The target, a phosphotransferase from Micromonospora, had this sequence: MVPDLVLERVAGPTLVEAFVAGDVTLPGMARLLVDLHNRLHSLPAPRSTDPAVRLLHLDLHTENVLLTRTGPVVIDWATAAEGPPALDRALTALIIAEAAVDPFLPLRAAAGELLPAYVAEAGPLGPVAEAVARRSGLGPIEAARLPAAAALVEATVRAGGGR

The starting binder was a nanobody, numbered here sequentially along its chain: QVQLQESGGGLVQAGGSLRLSCAASGSIRDYIFIGWYRQAPGKEREQVAGILSNGVIGYADSVKGRFTISRDNDTVYLQMNSLKPEDTAVYYCAASPSPGILKRSNPFYWGQGTQVTVSS

The site centered on a target loop running from D102 to L107, with helix residues F19 and V20 nearby. The nanobody gripped the loop with its framework and CDRs, while CDR2 hydrogen-bonded to the backbone at F19 and V20. All structures and effects on binding described here were computed, and none was tested experimentally. Each variant was compared with its parent, the best design up to that point.

The first variant combined R104I and F108Y in CDR3. Binder R104 had formed a salt bridge with target D102 and rested on target F104, while F108 lay against target F104 and P106. For this variant, predicted binding affinity declined sharply. No reliable pose emerged, possibly because the salt bridge was gone or a hydroxyl had entered a nonpolar contact.

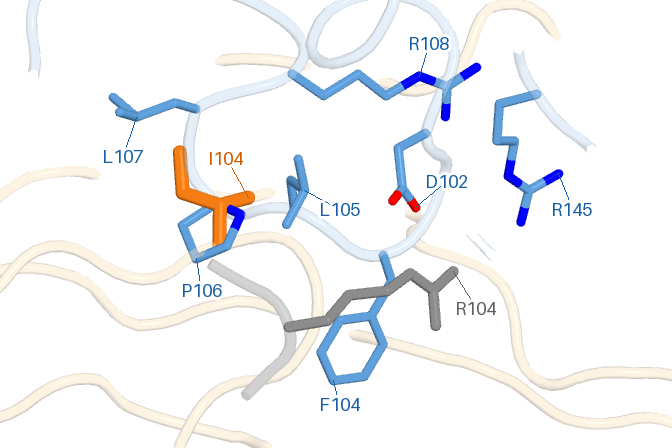
R104I near target D102, F104 and R145, with the old side chain gray, the new one orange and target residues blue. Only one of the repeated predictions is pictured each time, with dashes for its possible hydrogen bonds; some don't hold up in repeat predictions, and the text doesn't count them.

S53W and L102R replaced a CDR2 serine bonded to the backbone of target V20 and a CDR3 leucine touching target L107. Affinity was predicted to weaken greatly. The binder could not be placed with confidence; tryptophan may have been too bulky, or arginine ill suited to a hydrophobic neighbor.

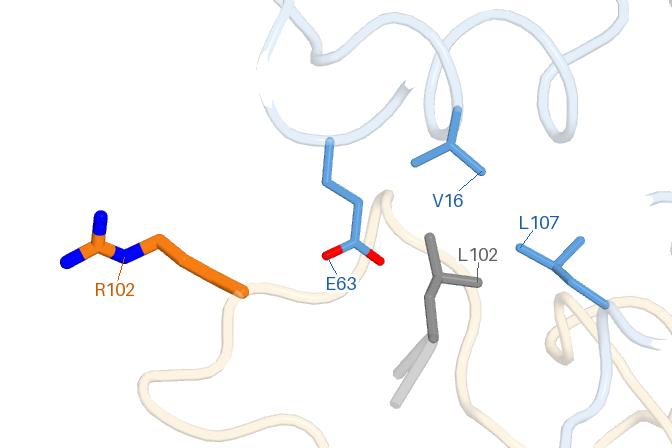
L102R overlaid on the parent's pose, near target V16, E63 and L107.

F33L and S53F changed the CDR1 ring that sat on target P106, along with the same serine. Under these mutations, modeled affinity went far down. The pose was again uncertain. Both aromatic replacements of S53 removed its hydroxyl, a plausible cost, though neither was tried alone.

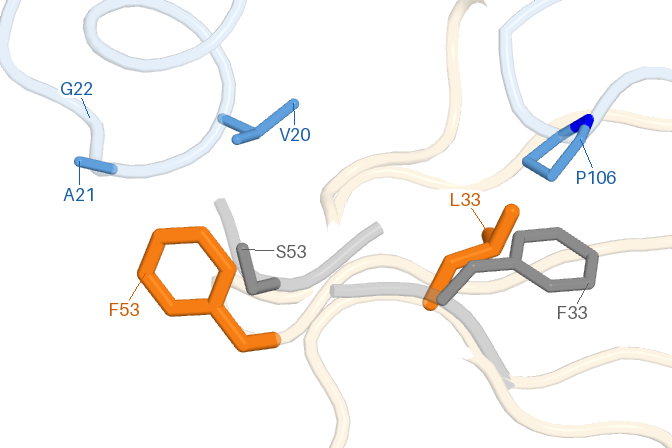
S53F and F33L overlaid on the parent's pose, near target V20 and P106.

In CDR3, I101F altered a residue with no consistent target contact, and F108I altered the ring against target F104 and P106. For this variant, predicted affinity improved, and it became the parent. F101 packed against target E63, A99, L107, A111 and L114 and made a backbone hydrogen bond to E63, while I108 kept the old ring's partners. Filling this largely hydrophobic pocket probably supplied the gain, although the mutations were not separated.

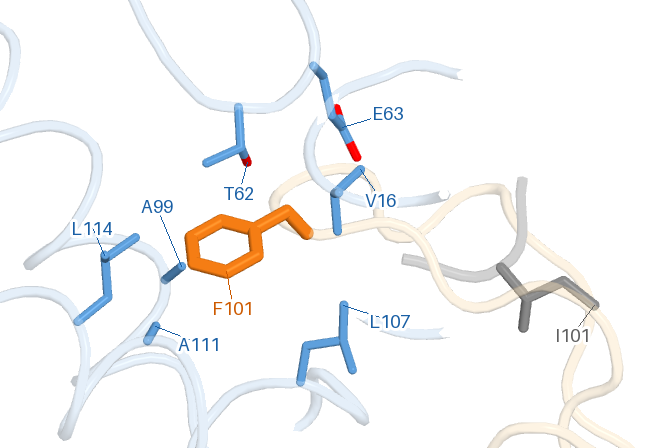
I101F among target E63, A99, L107, A111 and L114, with the old binder overlaid on the new pose.

L102F and I108A came next. In the new parent, L102 touched target A99 and made a backbone hydrogen bond to E63, while I108 covered target F104 and P106. The pair greatly weakened predicted affinity and left no trustworthy pose. Alanine may have been too small to cover the loop, though the new ring could also have contributed.

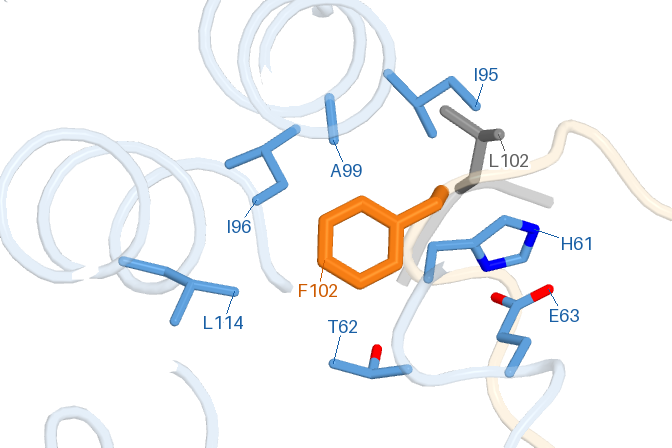
L102F near target H61, T62, E63, I95 and A99.

G58Y and G100Y replaced two glycines, the first grazing target A109 and the second E63 and L107. Under these mutations, computed affinity went down. Yet Y58 hydrogen-bonded to target R108 and packed on A109, Y100 met E63, and binder I32 and S96 gained contacts with the target loop. These additions did not explain the decline; the backbone may have needed glycine's flexibility.

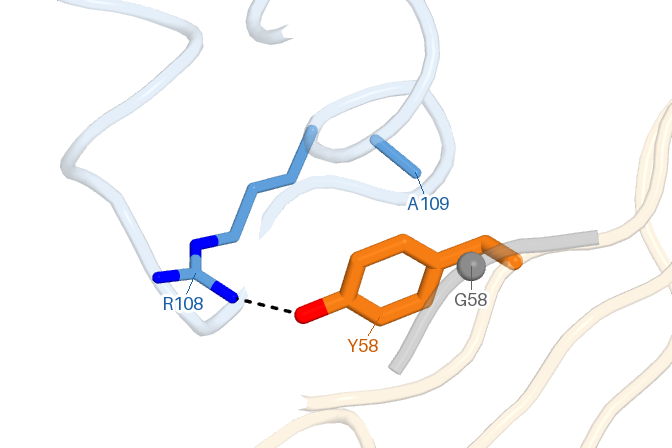
G58Y beside target R108 and A109.

F33I and Y59K removed the ring on target P106 and a CDR2 tyrosine that brushed target R108. For this variant, predicted affinity declined steeply, and no dependable pose was found. Proline packs well against aromatic rings, which may explain why both aliphatic replacements of F33 accompanied losses. Lysine might also have been repelled by R108.

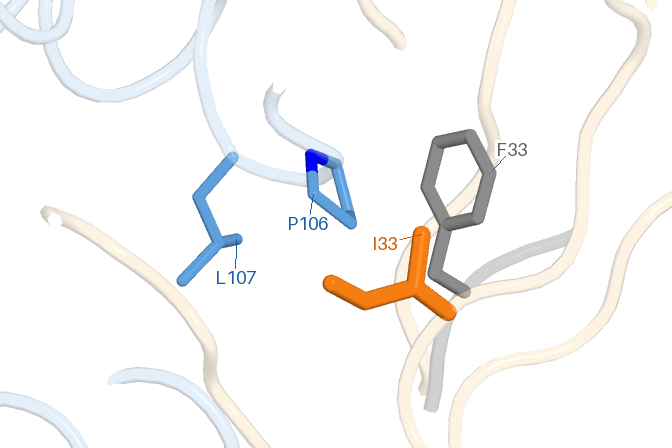
F33I near target P106 and L107.

L52M changed a CDR2 leucine lying against target F19 and L107, and P99F changed a CDR3 proline at the edge of L107. Together they were predicted to weaken affinity greatly. With the pose unresolved, one could only suspect a poorer fit between F19 and L107, or crowding by the new ring.

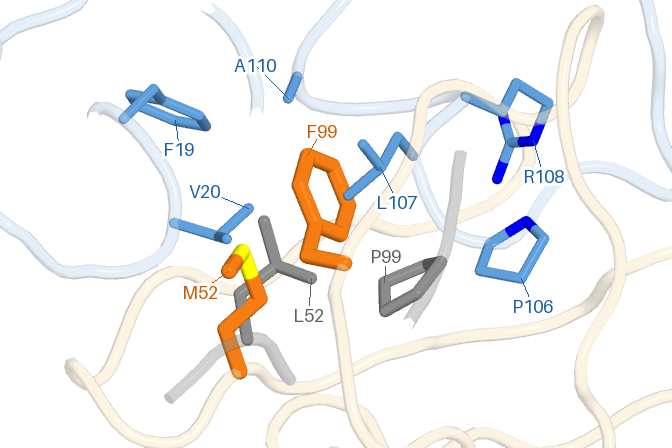
P99F and L52M overlaid on the parent's pose, near target F19, V20, P106 and L107.

N54D and I108D introduced acids where N54 had bonded to the backbone of target F19 and I108 had covered target F104 and P106. Under these mutations, expected affinity fell a long way, with no credible pose. Aspartate cannot donate a side-chain hydrogen bond as asparagine does, and burying its charge against the nonpolar loop would probably be costly.

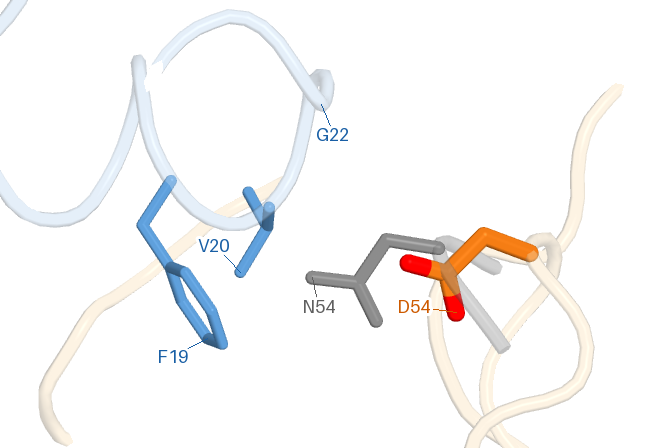
N54D overlaid on the parent's pose, near target F19, V20 and G22.

L52P and R104T altered the leucine against target F19 and L107 and the arginine paired with target D102. For this variant, modeled affinity declined heavily. No pose could be trusted. Proline may have distorted CDR2, and threonine could not replace the salt bridge.

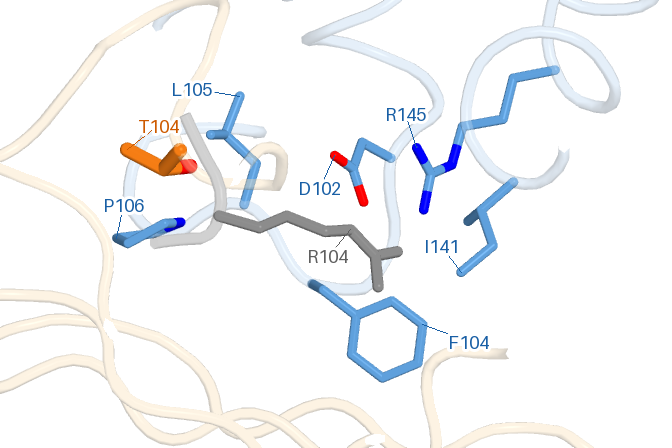
R104T near target D102, F104 and R145.

G58I and R104Y revisited the glycine skimming target A109 and that same arginine. The pair greatly weakened predicted affinity. I58 packed on A109, but Y104 found no lasting partner, and a salt bridge between binder E44 and target R145 also disappeared. All three replacements of R104 accompanied large losses, suggesting that its charge mattered despite the nearby positive R145.

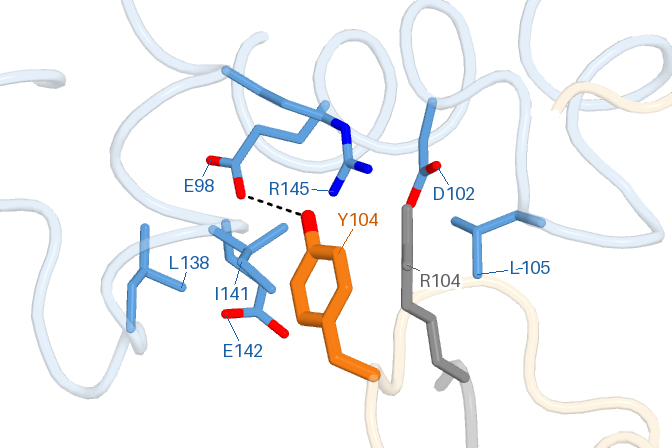
R104Y near target D102, I141 and R145.

I32W enlarged a CDR1 residue resting on target V20, and V56H changed a CDR2 residue in light contact with F19. Under these mutations, computed affinity dropped sharply. The binder shifted, leaving W32 without a steady partner and H56 on target P106 and L107. New hydrogen bonds formed to target V20, E63 and N64, but apparently could not offset losing the E44 salt bridge and the bonds from framework Q47 to the backbone of target P103 and L105.

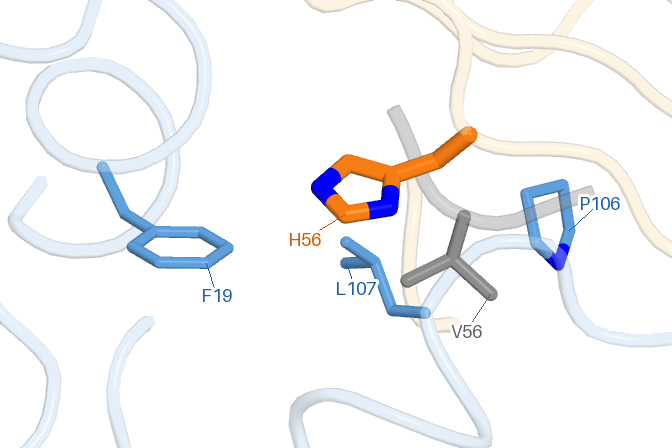
V56H near target F19, P106 and L107, with the old binder overlaid on the new pose.

V56L and Y59L changed two CDR2 residues that only grazed target F19 and R108, respectively. For this variant, predicted affinity declined markedly. The pose moved, with L56 reaching target P106 and L59 pairing backbones with P103. Binder I32 left V20, Y37 lost its bond to the backbone of target F104, and the E44 salt bridge broke. Both larger residues at position 56 came with displacement, hinting at limited room there.

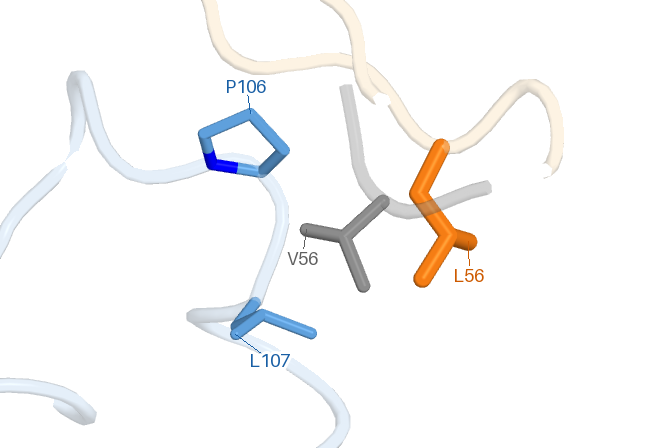
V56L near target P106 and L107, with the old binder overlaid on the new pose.

F101M and L102Y changed the ring in the hydrophobic pocket and the neighboring leucine on target A99. The pair improved predicted affinity, and this variant became the parent. M101 packed against target V16, L107 and A111 and kept the backbone bond to E63. Y102 lay against H61, E63, I95 and A99 and hydrogen-bonded to T62, including its backbone. Tyrosine's hydroxyl offered bonding that the earlier phenylalanine lacked, but the accompanying mutations differed, so its share of the gain remained uncertain.

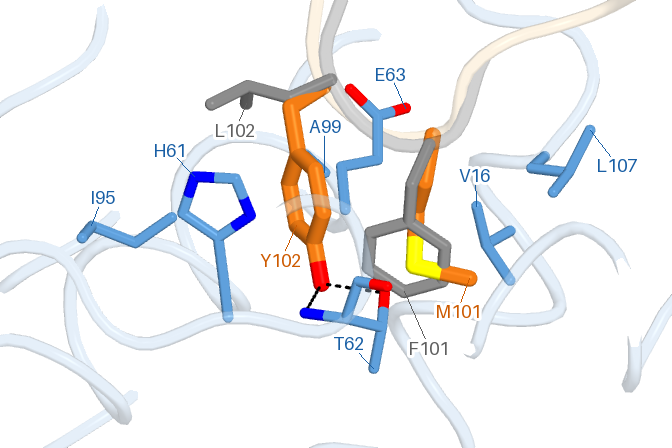
F101M and L102Y among target V16, H61, T62, E63, I95, A99 and L107.

N54L and I108M replaced the asparagine contacting target F19 and V20 and the isoleucine on target F104 and P106. Under these mutations, modeled affinity went far down, and the pose became uncertain. Methionine preserved hydrophobic character, so the likelier cause was leucine's inability, like aspartate's, to donate a side-chain hydrogen bond.

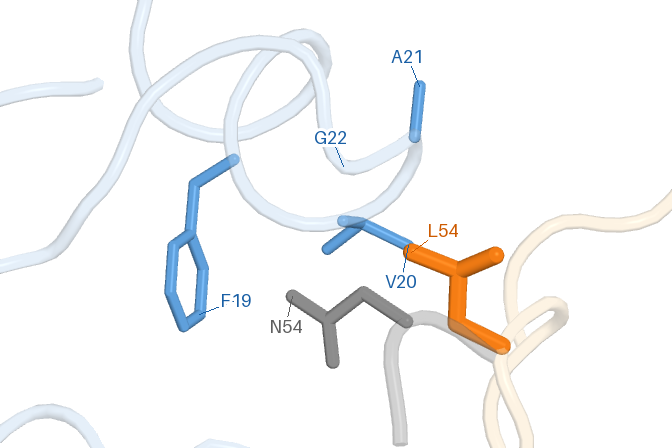
N54L near target F19 and V20.

P99E and G100E replaced a proline now packed on target P106 and L107 and the glycine skimming E63 and L107. For this variant, predicted affinity held roughly steady, and the parent was retained. E99 touched target V20 and the like-charged E17, E100 remained peripheral, and binder R104 lost contact with target I141. These positions seemed to tolerate acids without benefiting from them.

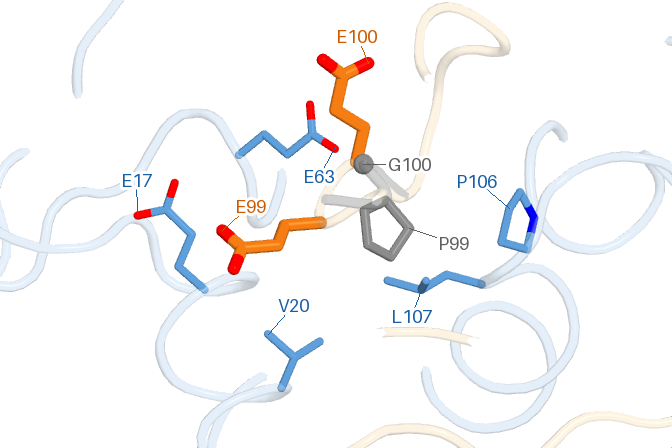
P99E and G100E near target E17, V20, E63, P106 and L107.

The best design overall carried I101M, L102Y and F108I relative to the start. It had a confidently modeled interface and far better predicted binding. Its sequence was: QVQLQESGGGLVQAGGSLRLSCAASGSIRDYIFIGWYRQAPGKEREQVAGILSNGVIGYADSVKGRFTISRDNDTVYLQMNSLKPEDTAVYYCAASPSPGMYKRSNPIYWGQGTQVTVSS

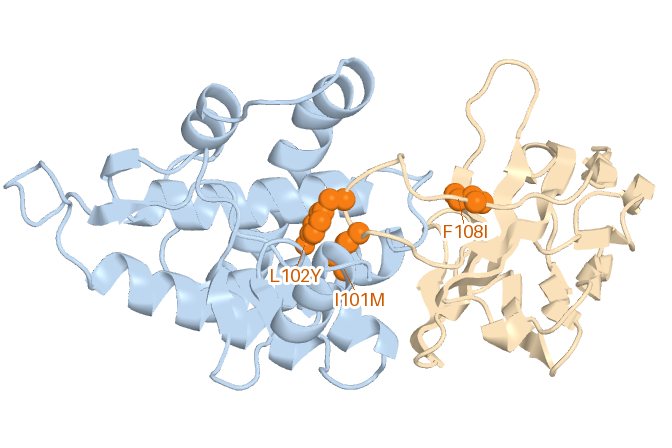
The final complex, with the target pale blue, the binder pale orange and side chains differing from the start shown as orange spheres.

The predictions favored a hydrophobic side chain at binder position 101, either methionine or phenylalanine, reaching target L107 and A111. Beside it they favored tyrosine at 102, able both to pack and to bond with T62. Target F104 and P106 were best covered by nonpolar surface from binder F33, Y37, W110 and isoleucine or phenylalanine at 108, with L52 spanning target F19 and L107.

They also favored keeping the polar anchors: binder R104 with target D102, E44 with R145, Y37 and Q47 on the loop backbone, and S53 and N54 on the backbone at V20 and F19. Because mutations came in pairs, individual preferences remained inferences. The changes to avoid appeared to be removing those anchors, adding bulk at 32, 53, 56 or 58, and placing a tiny or charged residue at 108.